# Designing a minibinder against a bacterial multi-ubiquitin domain-containing protein

The target was a multi-ubiquitin domain-containing protein from bacteria, and the sequence used may represent only part of it. The binder was a helical miniprotein of 69 residues.

Target sequence: MTAKDEFFIDGKPFKLEHSPQKVSALLHLVRKSARDFLLVSEDGIEHGDPDELVDIVPGDKFSTKKRDDSQKPVERPIRYTVNGEENTTLENPLSLESILRNAGAGAAIDTAELGSYYLENTADGRRYENLDDLVTISDGDNFLAIHVGSTPVA

Starting binder sequence: SSAEEAYNEALFREFQRELEERAREYRGEGRRATFRDRMEFFNQFIRENHPPPAVKQRLVQYIQALRRQ

Predicted starting complex, target first:
């Protein structure tokens, strides 16, 4: 019948963990920007809105198509908070370092000590501790940037 | 969950009480508590009490509400 928990984009298999998913998130799985690409269903329907939610069932087959200039979406900043301070980004994911720097002193972050913070998503408690960690941000996410004490000598 | 809820509420009330006391101390020194001052205490409080994420969020919301006053 169909693959139990797989779907396909450009012939590449991916594990079906969530449905529905945003067009931009699906394009990101194949390392393509929603600014430059659109998603195409097996029936030929083009999904050009990066924020459109697409239902996915096991065995679904999608392809990608490069946009021309007339098909480029209106840019919509992703909105999130850090320590209750409003932030936006046109790029996603962002490194932990970028998130902390962008929030900066306005969020009470000491940018001389970025390695002394962790970031926590308040919705699920997911924690990011390494400056190179990539953080996928959903619109409306609320993060806490929390300063840790000195690490004991190991 | 009612014992956990009571504990979490007590943590929140202790946080409020301590921030108010620090604000009085700053006024005695001739200055206002800043957002940075409150967030420094927030970080200390987290390190000492290890509250759950929902409580941490509530503490920051309280600090932001004070900022808007």
């Amino acid at each position: 019948m169909t693959a139990k928990d797989e779907f396909f984009i450009d012939g590449k298999p991916f594990k079906l963990e969530h449905s529905p998913q945003k067009v931009s998130a699906l394009l990101h799985l194949v390392r393509k920007s929603a600014r430059d690409f659109l998603l195409v269903s097996e029936d030929g329907i083009e999904h050009g809105d990066p924020d459109e939610l697409v239902d996915i069932v096991p065995g679904d087959k999608f392809s990608t198509k490069k946009r021309d200039d007339s098909q480029k979406p209106v840019e919509r900043p992703i909105r999130y908070t850090v320590n209750g301070e409003e932030n936006t980004t046109l790029e996603n994911p962002l490194s932990l370092e970028s998130i902390l720097r962008n929030a900066g002193a306005g969020a009470a972050i000491d940018t001389a000590e970025l390695g002394s913070y962790y970031l926590e998503n308040t919705a699920d408690g997911r924690r990011y501790e390494n400056l190179d960690d990539l953080v996928t941000i959903s619109d409306g996410d609320n993060f806490l940037a929390i300063h840790v004490g000195s690490t004991p000598v190991a | 969950s009612s014992a956990e809820e009571a504990y979490n509420e007590a943590l929140f009330r202790e946080f409020q009480r301590e921030l108010e006391e620090r604000a009085r101390e700053y006024r005695g020194e001739g200055r206002r508590a800043t957002f940075r001052d409150r967030m420094e205490f927030f970080n200390q409080f987290i390190r000492e009490n290890h509250p759950p994420p929902a409580v941490k969020q509530r503490l920051v919301q309280y600090i932001q509400a004070l900022r808007r006053q």

The site on the target combined strands and loops. The strands presented the hydrophobic Leu144 and Ile146, along with His147 and the charged Glu85, Glu120 and Arg127. The loops supplied mostly small residues, including Asn83, Gly84, Ala107, Ala108 and Thr122. The binder faced this surface with its second and third helices.

All structures and binding changes described here were computed by a predictive model, not measured. Each mutant was made from, and compared with, the best design so far, called the reference. At first this was the starting binder.

## 1. R47T

Arg47, in helix 2 of the binder, hydrogen-bonded to the backbone of target His147 and lay against Gly149. Introducing R47T was predicted to leave binding essentially intact, and the reference was kept.

Thr47 made no lasting contact with the target. Elsewhere, packing was gained against target Leu144, Thr122 and Asn142 and lost against His147 and Glu120. Either the arginine contributed little, or these small adjustments made up for it.

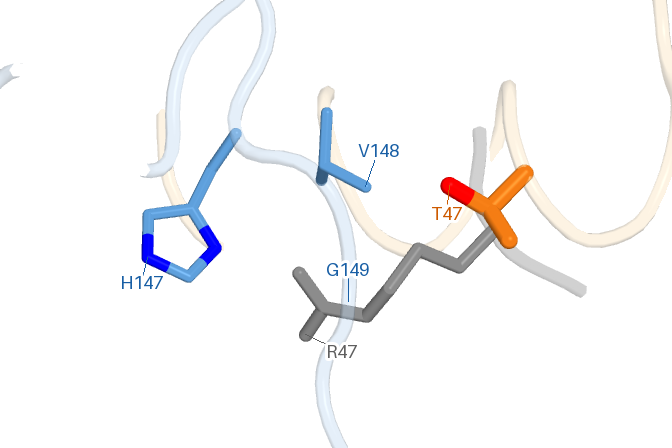
R47T, with the old side chain in gray, the new one in orange, and target His147, Val148 and Gly149 in blue. The close-ups each come from a single predicted structure, whose polar contacts are dashed; the text goes by what most predictions agree on, which may be fewer bonds.

## 2. P53D

Pro53, in helix 3 of the binder, rested against target Glu120 and Gly125. According to the structural model, P53D decreased binding.

Asp53 lost that packing and placed a negative charge near Glu120, while binder Lys56 lost its contact with target Leu144. Charge repulsion with no packing to offset it probably explained the decline.

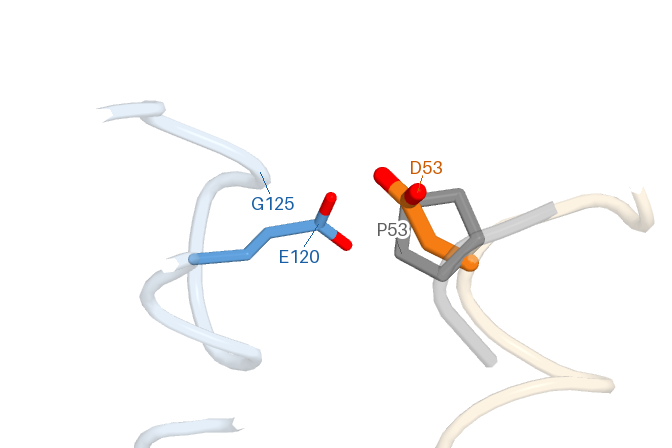
P53D beside target Glu120 and Gly125.

## 3. R47Y

This mutation put an aromatic ring in place of binder Arg47, which touched the backbone of target His147 and Gly149. Introduced into this binder, R47Y was a neutral change for predicted binding and was not retained.

Tyr47 found no stable partner, although binder Pro53 gained contact with target Thr122, and binder Gln57 with target Asn142. Since both a small and a bulky replacement were tolerated, the arginine's contacts appeared dispensable.

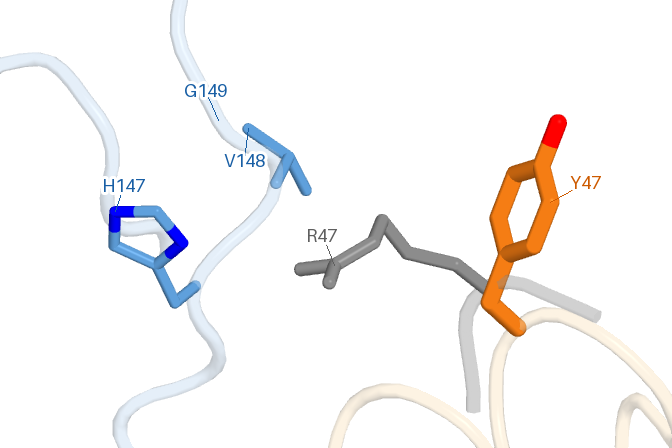
R47Y with target His147, Val148 and Gly149.

## 4. P53E

Binder Pro53, the neighbor of target Glu120 and Gly125, was next changed to glutamate. The computed effect of P53E on binding was negligible, so proline stayed.

Glu53 also brought a like charge close to Glu120, but it packed against target Thr122 and Gly125. Glutamate is one methylene longer than aspartate, and the extra reach may have provided enough contact to balance the repulsion.

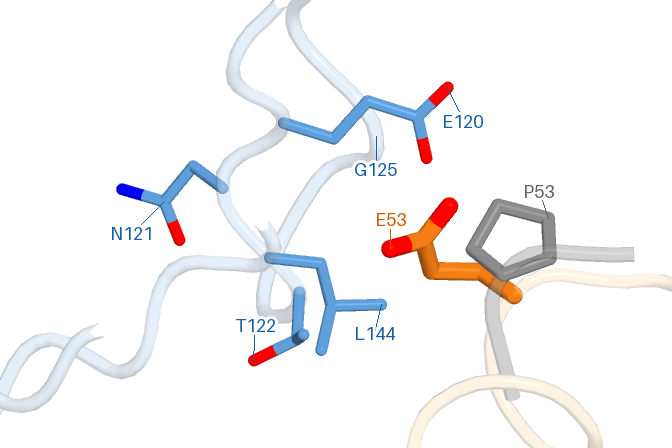
P53E among target Glu120, Asn121, Thr122, Gly125 and Leu144.

## 5. M39N

Met39, in binder helix 2, lay against the target's loop residues Asn83 and Ala108. Introducing M39N was predicted to lower binding sharply.

The binder adopted a different pose, in which Asn39 touched and hydrogen-bonded to target Thr122. A short, polar amide probably could not fill the space occupied by the long, nonpolar methionine. A new hydrogen bond was therefore no assurance of a better design.

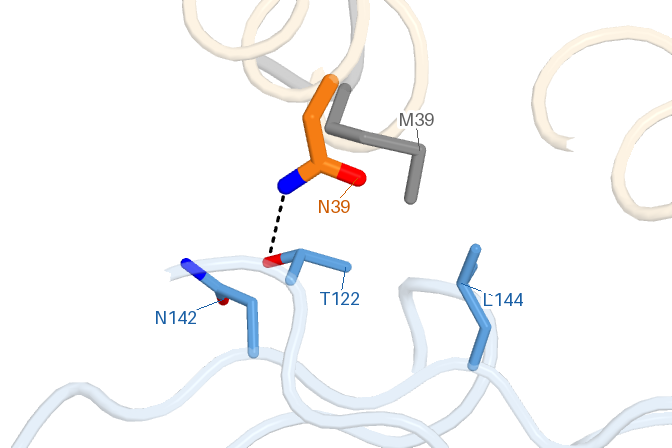
M39N, with the old binder laid onto the new pose, beside target Thr122, Asn142 and Leu144.

## 6. R67M

Arg67, near the end of binder helix 3, formed a salt bridge with target Glu85. In the model, R67M greatly decreased binding.

The mutant could not be placed reliably on the target, so its contacts could not be interpreted. Methionine retains much of arginine's length but has no charge, which pointed to the missing salt bridge as the likely cause.

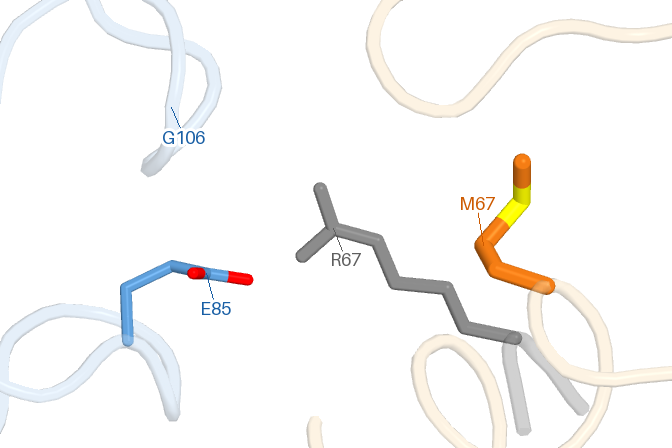
R67M with target Glu85 and Gly106.

## 7. N43D

Asn43, in binder helix 2, packed against target His147 and hydrogen-bonded to its backbone. N43D was a major setback for predicted binding.

The binder moved to another pose, where Asp43 only grazed target Thr81, Gly84 and Asn142. Aspartate has nearly the shape of asparagine, but its side chain is charged and cannot donate a hydrogen bond. The target backbone may have needed a donor here, and burying a carboxylate would also have been costly.

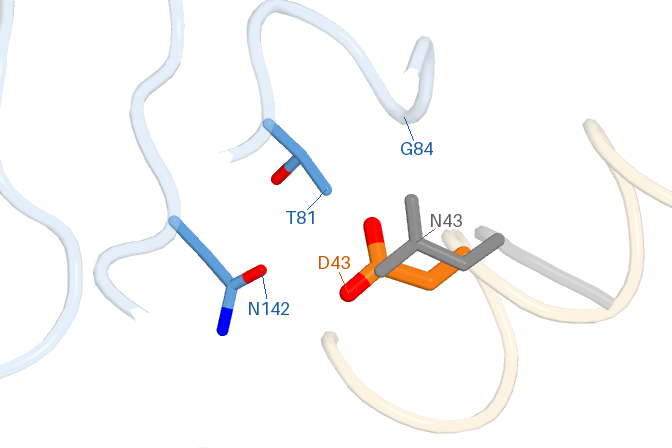
N43D, with the old binder laid onto the new pose, near target Thr81, Gly84 and Asn142.

## 8. N43H

Binder Asn43, the partner of target His147, was this time replaced with histidine. The modelled effect of N43H on binding was unfavorable, though less severe than that of N43D.

His43 kept the hydrogen bond to the His147 backbone and packed against both Ile146 and His147 of the target. These contacts did not explain the loss on their own. Possibly the larger ring made the bond with poorer geometry than the compact amide.

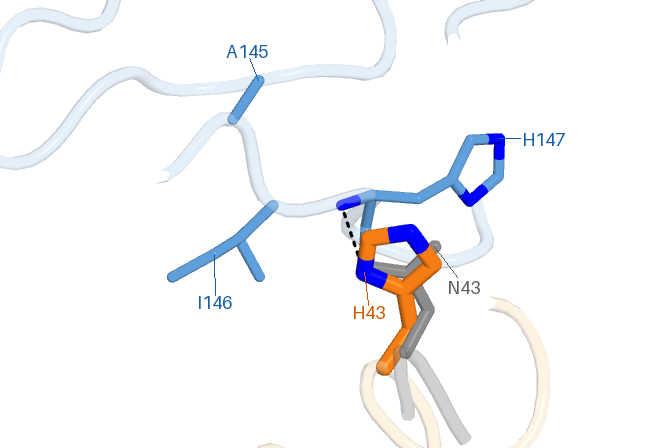
N43H alongside target Ala145, Ile146 and His147.

## 9. R36Q

Arg36, in binder helix 2, made only glancing contact with target Ala108 and Asp110. Introducing R36Q was expected to leave binding about where it was, and the mutation was not carried forward.

Gln36 settled against Ala108. The arginine had formed no salt bridge with Asp110, so there was probably little to lose by removing its charge.

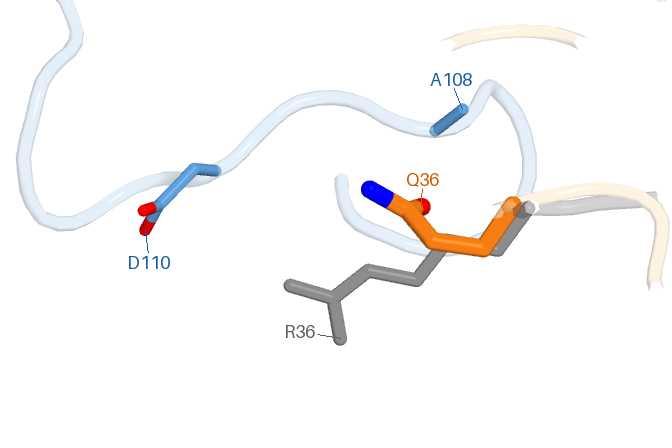
R36Q near target Ala108 and Asp110.

## 10. K56I

Lys56, in binder helix 3, formed a salt bridge with target Glu120 and packed against that residue and Leu144. It also sat near the like charge of target Arg127. According to the structural model, K56I decreased binding severely.

No dependable pose emerged for the mutant. Lysine offers both a hydrocarbon stem and a charged tip, and the shorter, branched isoleucine could not pair with Glu120. That loss presumably outweighed any relief from repulsion by Arg127.

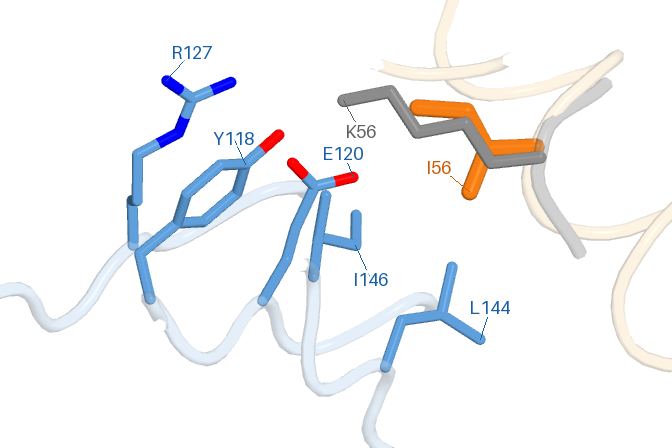
K56I, laid onto the earlier design's pose, with target Tyr118, Glu120, Arg127, Leu144 and Ile146.

## 11. R67S

Binder Arg67, which paired with target Glu85, was changed to the small, polar serine. In this binder, R67S was a large setback for computed binding.

Ser67 had no consistent contact with the target. As with methionine, the positive charge was gone, and the similar result from two such different residues suggested that the salt bridge mattered.

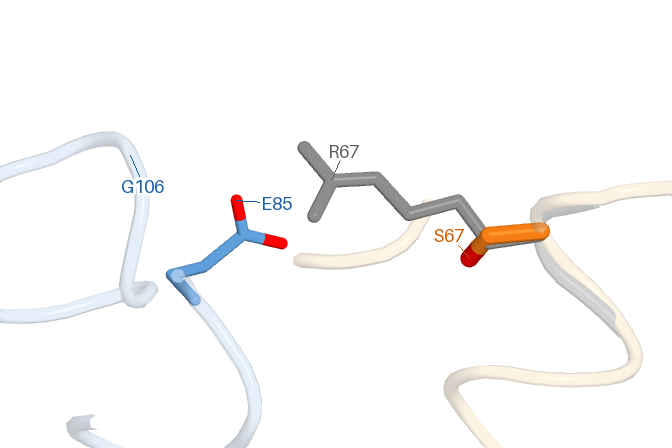
R67S with target Glu85 and Gly106.

## 12. R67K

Here lysine replaced binder Arg67, again at the salt bridge with target Glu85. The predicted effect of R67K on binding was favorable, and this mutant became the reference.

Lys67 preserved the salt bridge, consistent with a need for positive charge at this position. The contacts did not show why lysine surpassed arginine, although its shorter reach and smaller charged group may have suited the distance to Glu85.

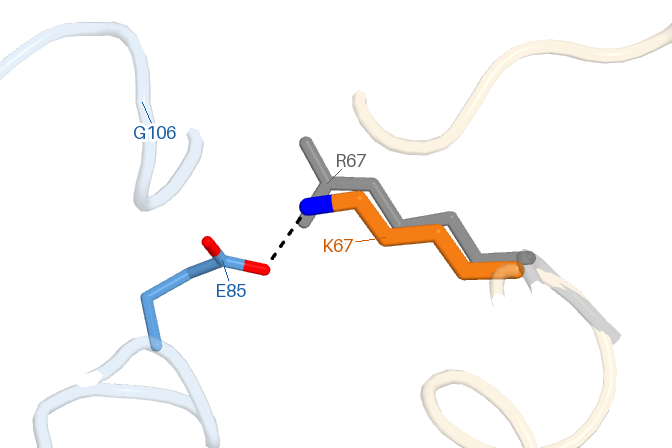
R67K with target Glu85 and Gly106.

## 13. E5R

Glu5 lay in binder helix 1 and had no persistent contact with the target. Introducing E5R into the new reference was predicted to leave binding intact, and the reference stood.

Arg5 was equally uninvolved. Even a charge reversal seemed to matter little this far from the site.

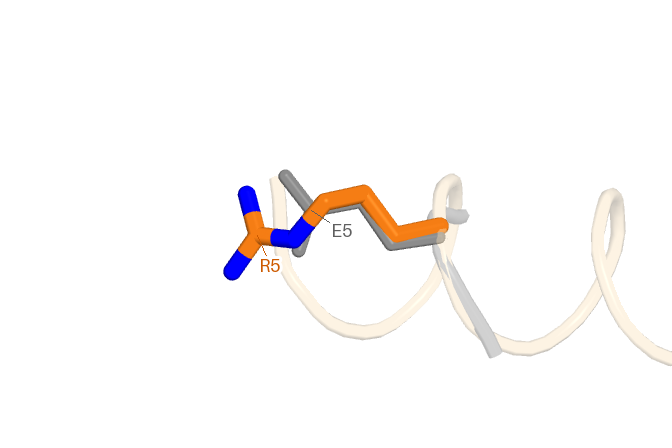
E5R, with no target residue close enough to be drawn.

## 14. F35W

In the reference, Phe35 of binder helix 2 packed against target Glu85, Ala107 and Ala108. According to the model, F35W strongly decreased binding.

The placement of the mutant was too uncertain to assign contacts. Tryptophan's larger double ring may not have fitted against the alanine-bearing loop, or may have disturbed Glu85, the partner of binder Lys67. Aromatic character alone was apparently not enough.

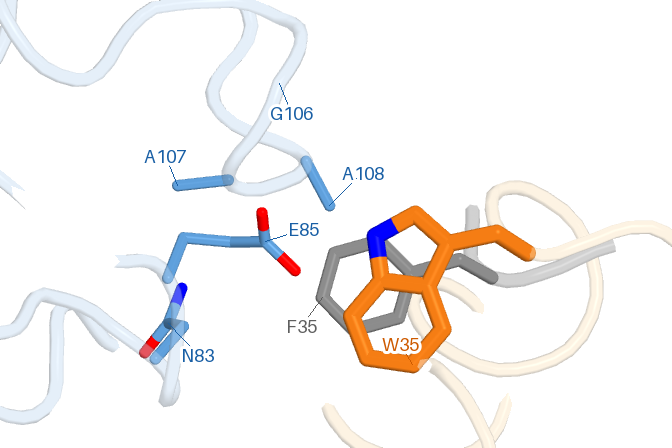
F35W, laid onto the earlier design's pose, with target Asn83, Glu85, Gly106, Ala107 and Ala108.

## 15. P53V

Binder Pro53, which in this reference touched only target Glu120, was changed to valine. P53V was an improvement for predicted binding, and the mutant, carrying both R67K and P53V, became the reference.

Val53 packed against target Thr122 as well as Glu120. It probably helped by adding contact without adding negative charge. That reading fitted the whole series: aspartate brought repulsion without packing, glutamate brought both, and valine brought packing alone.

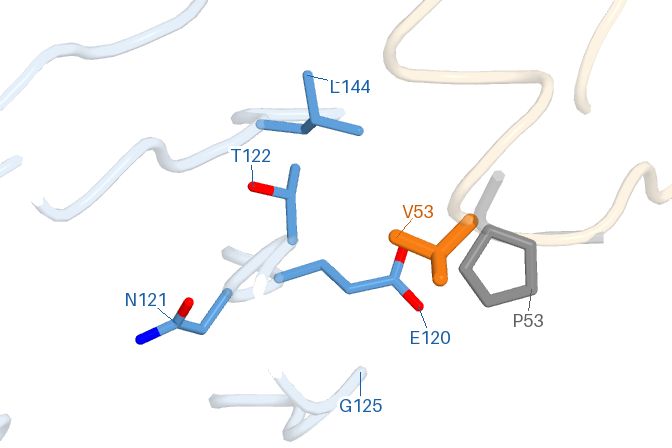
P53V among target Glu120, Asn121, Thr122, Gly125 and Leu144.

## 16. H50D

His50, in the loop between binder helices 2 and 3, had no regular partner on the target. The computed effect of H50D on binding was essentially null, and the mutation was not kept.

Asp50 did form a salt bridge with target Arg127. Ion pairs at an exposed rim often gain little, because water already solvates both charges well, and that may have been the case here.

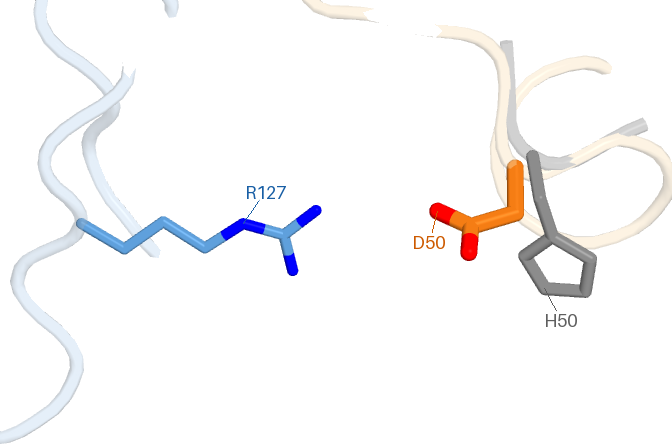
H50D beside target Arg127.

## 17. Y7E

Tyr7, in binder helix 1, did not engage the target in any sustained way. Introducing Y7E was predicted to make little difference to binding, so the reference was unchanged.

Glu7 also stayed clear of the target. Together with E5R, this suggested that the start of helix 1 played little direct part in recognition.

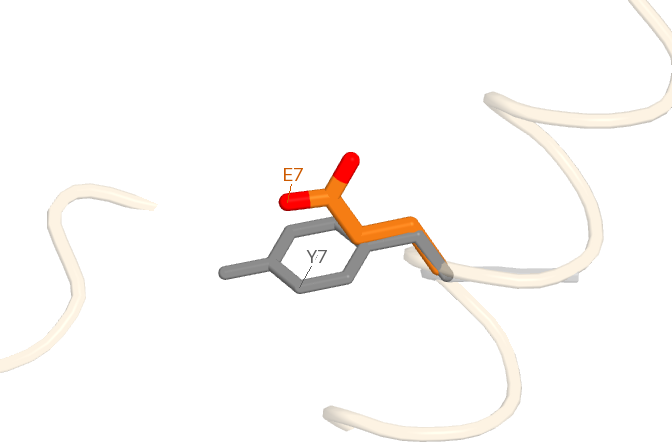
Y7E, with no target residue near enough to appear.

## 18. Q44E

Gln44 followed Asn43 in binder helix 2 but made no stable contact with the target. According to the structural model, Q44E left binding unaffected, and it was not adopted.

Glu44 likewise found no partner. A comparable change from amide to acid had been very costly in the prediction for position 43. The likely difference was direction, since neighboring side chains on a helix point about 100 degrees apart.

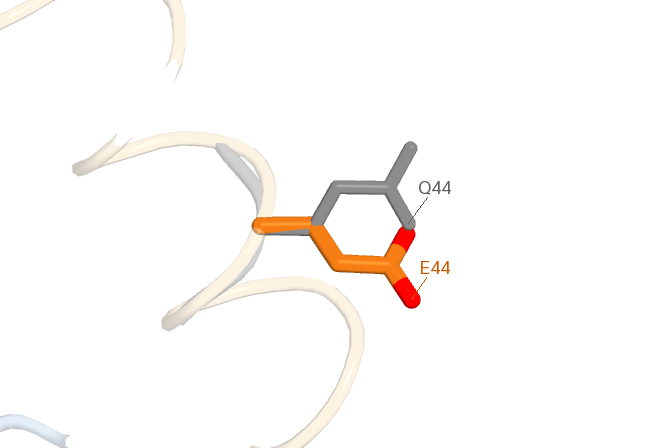
Q44E, with no target residue close enough to be shown.

## 19. Q64M

Gln64, in binder helix 3, hydrogen-bonded to target Glu85 and to the backbone of Asn83 while resting against Gly84. Introduced into the reference, Q64M was a setback for modelled binding.

Met64 kept the contact with Gly84 but lost the hydrogen bonds. Because the two side chains are similar in size, the polar amide was probably what made glutamine useful.

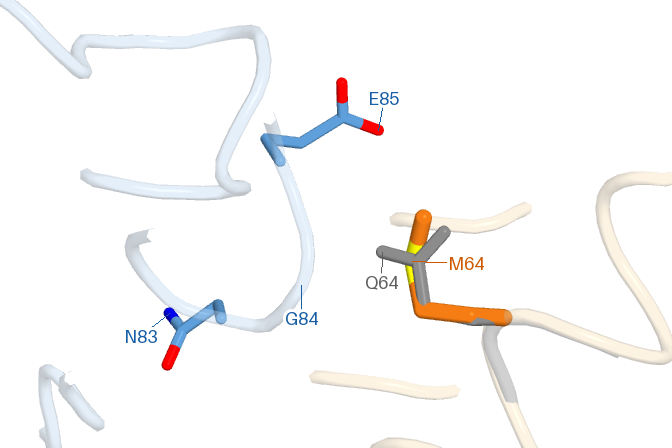
Q64M beside target Asn83, Gly84 and Glu85.

## The final design

The best design overall was mutant 15, which differed from the start by P53V and R67K. Its predicted binding was far better than that of the starting binder, and its interface was modelled with confidence.

Final binder sequence: SSAEEAYNEALFREFQRELEERAREYRGEGRRATFRDRMEFFNQFIRENHPPVAVKQRLVQYIQALKRQ

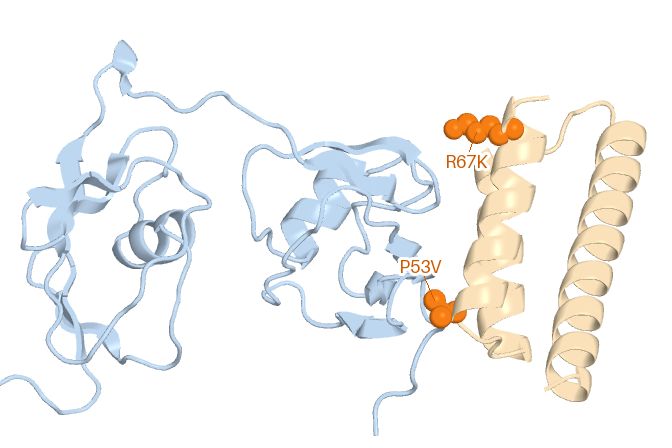
The whole final complex, with the target in pale blue, the binder in pale orange, and the side chains changed by P53V and R67K as orange spheres.

## What this target wanted from a binder

On binder helix 3, the predictions favored positive charges facing the target's glutamates: Lys56 opposite Glu120, and lysine in preference to arginine at position 67, opposite Glu85. They also favored a compact, nonpolar valine at 53, against target Glu120 and Thr122, and a hydrogen-bonding glutamine at 64, beside target Asn83 and Glu85.

On helix 2, they favored phenylalanine at 35 and methionine at 39 against the target's loops, with the small, neutral amide of Asn43 meeting the backbone of target His147. Binder Phe42 and Ile46 covered target Ile146, binder Val60 lay against target Asn83 and Leu144, and binder Gln57 touched target Thr122. These last four positions were never mutated, so their preferences remained untested.

The substitutions tried at binder positions 5, 7, 36, 44, 47 and 50 made little computed difference, even when a hydrogen bond disappeared or a salt bridge formed. The changes to avoid, according to the predictions, were removing the charge at 56 or 67, enlarging 35 to tryptophan, making 39 short and polar, putting an acid or a bulkier ring at 43, placing aspartate at 53, and giving up the hydrogen bonds at 64.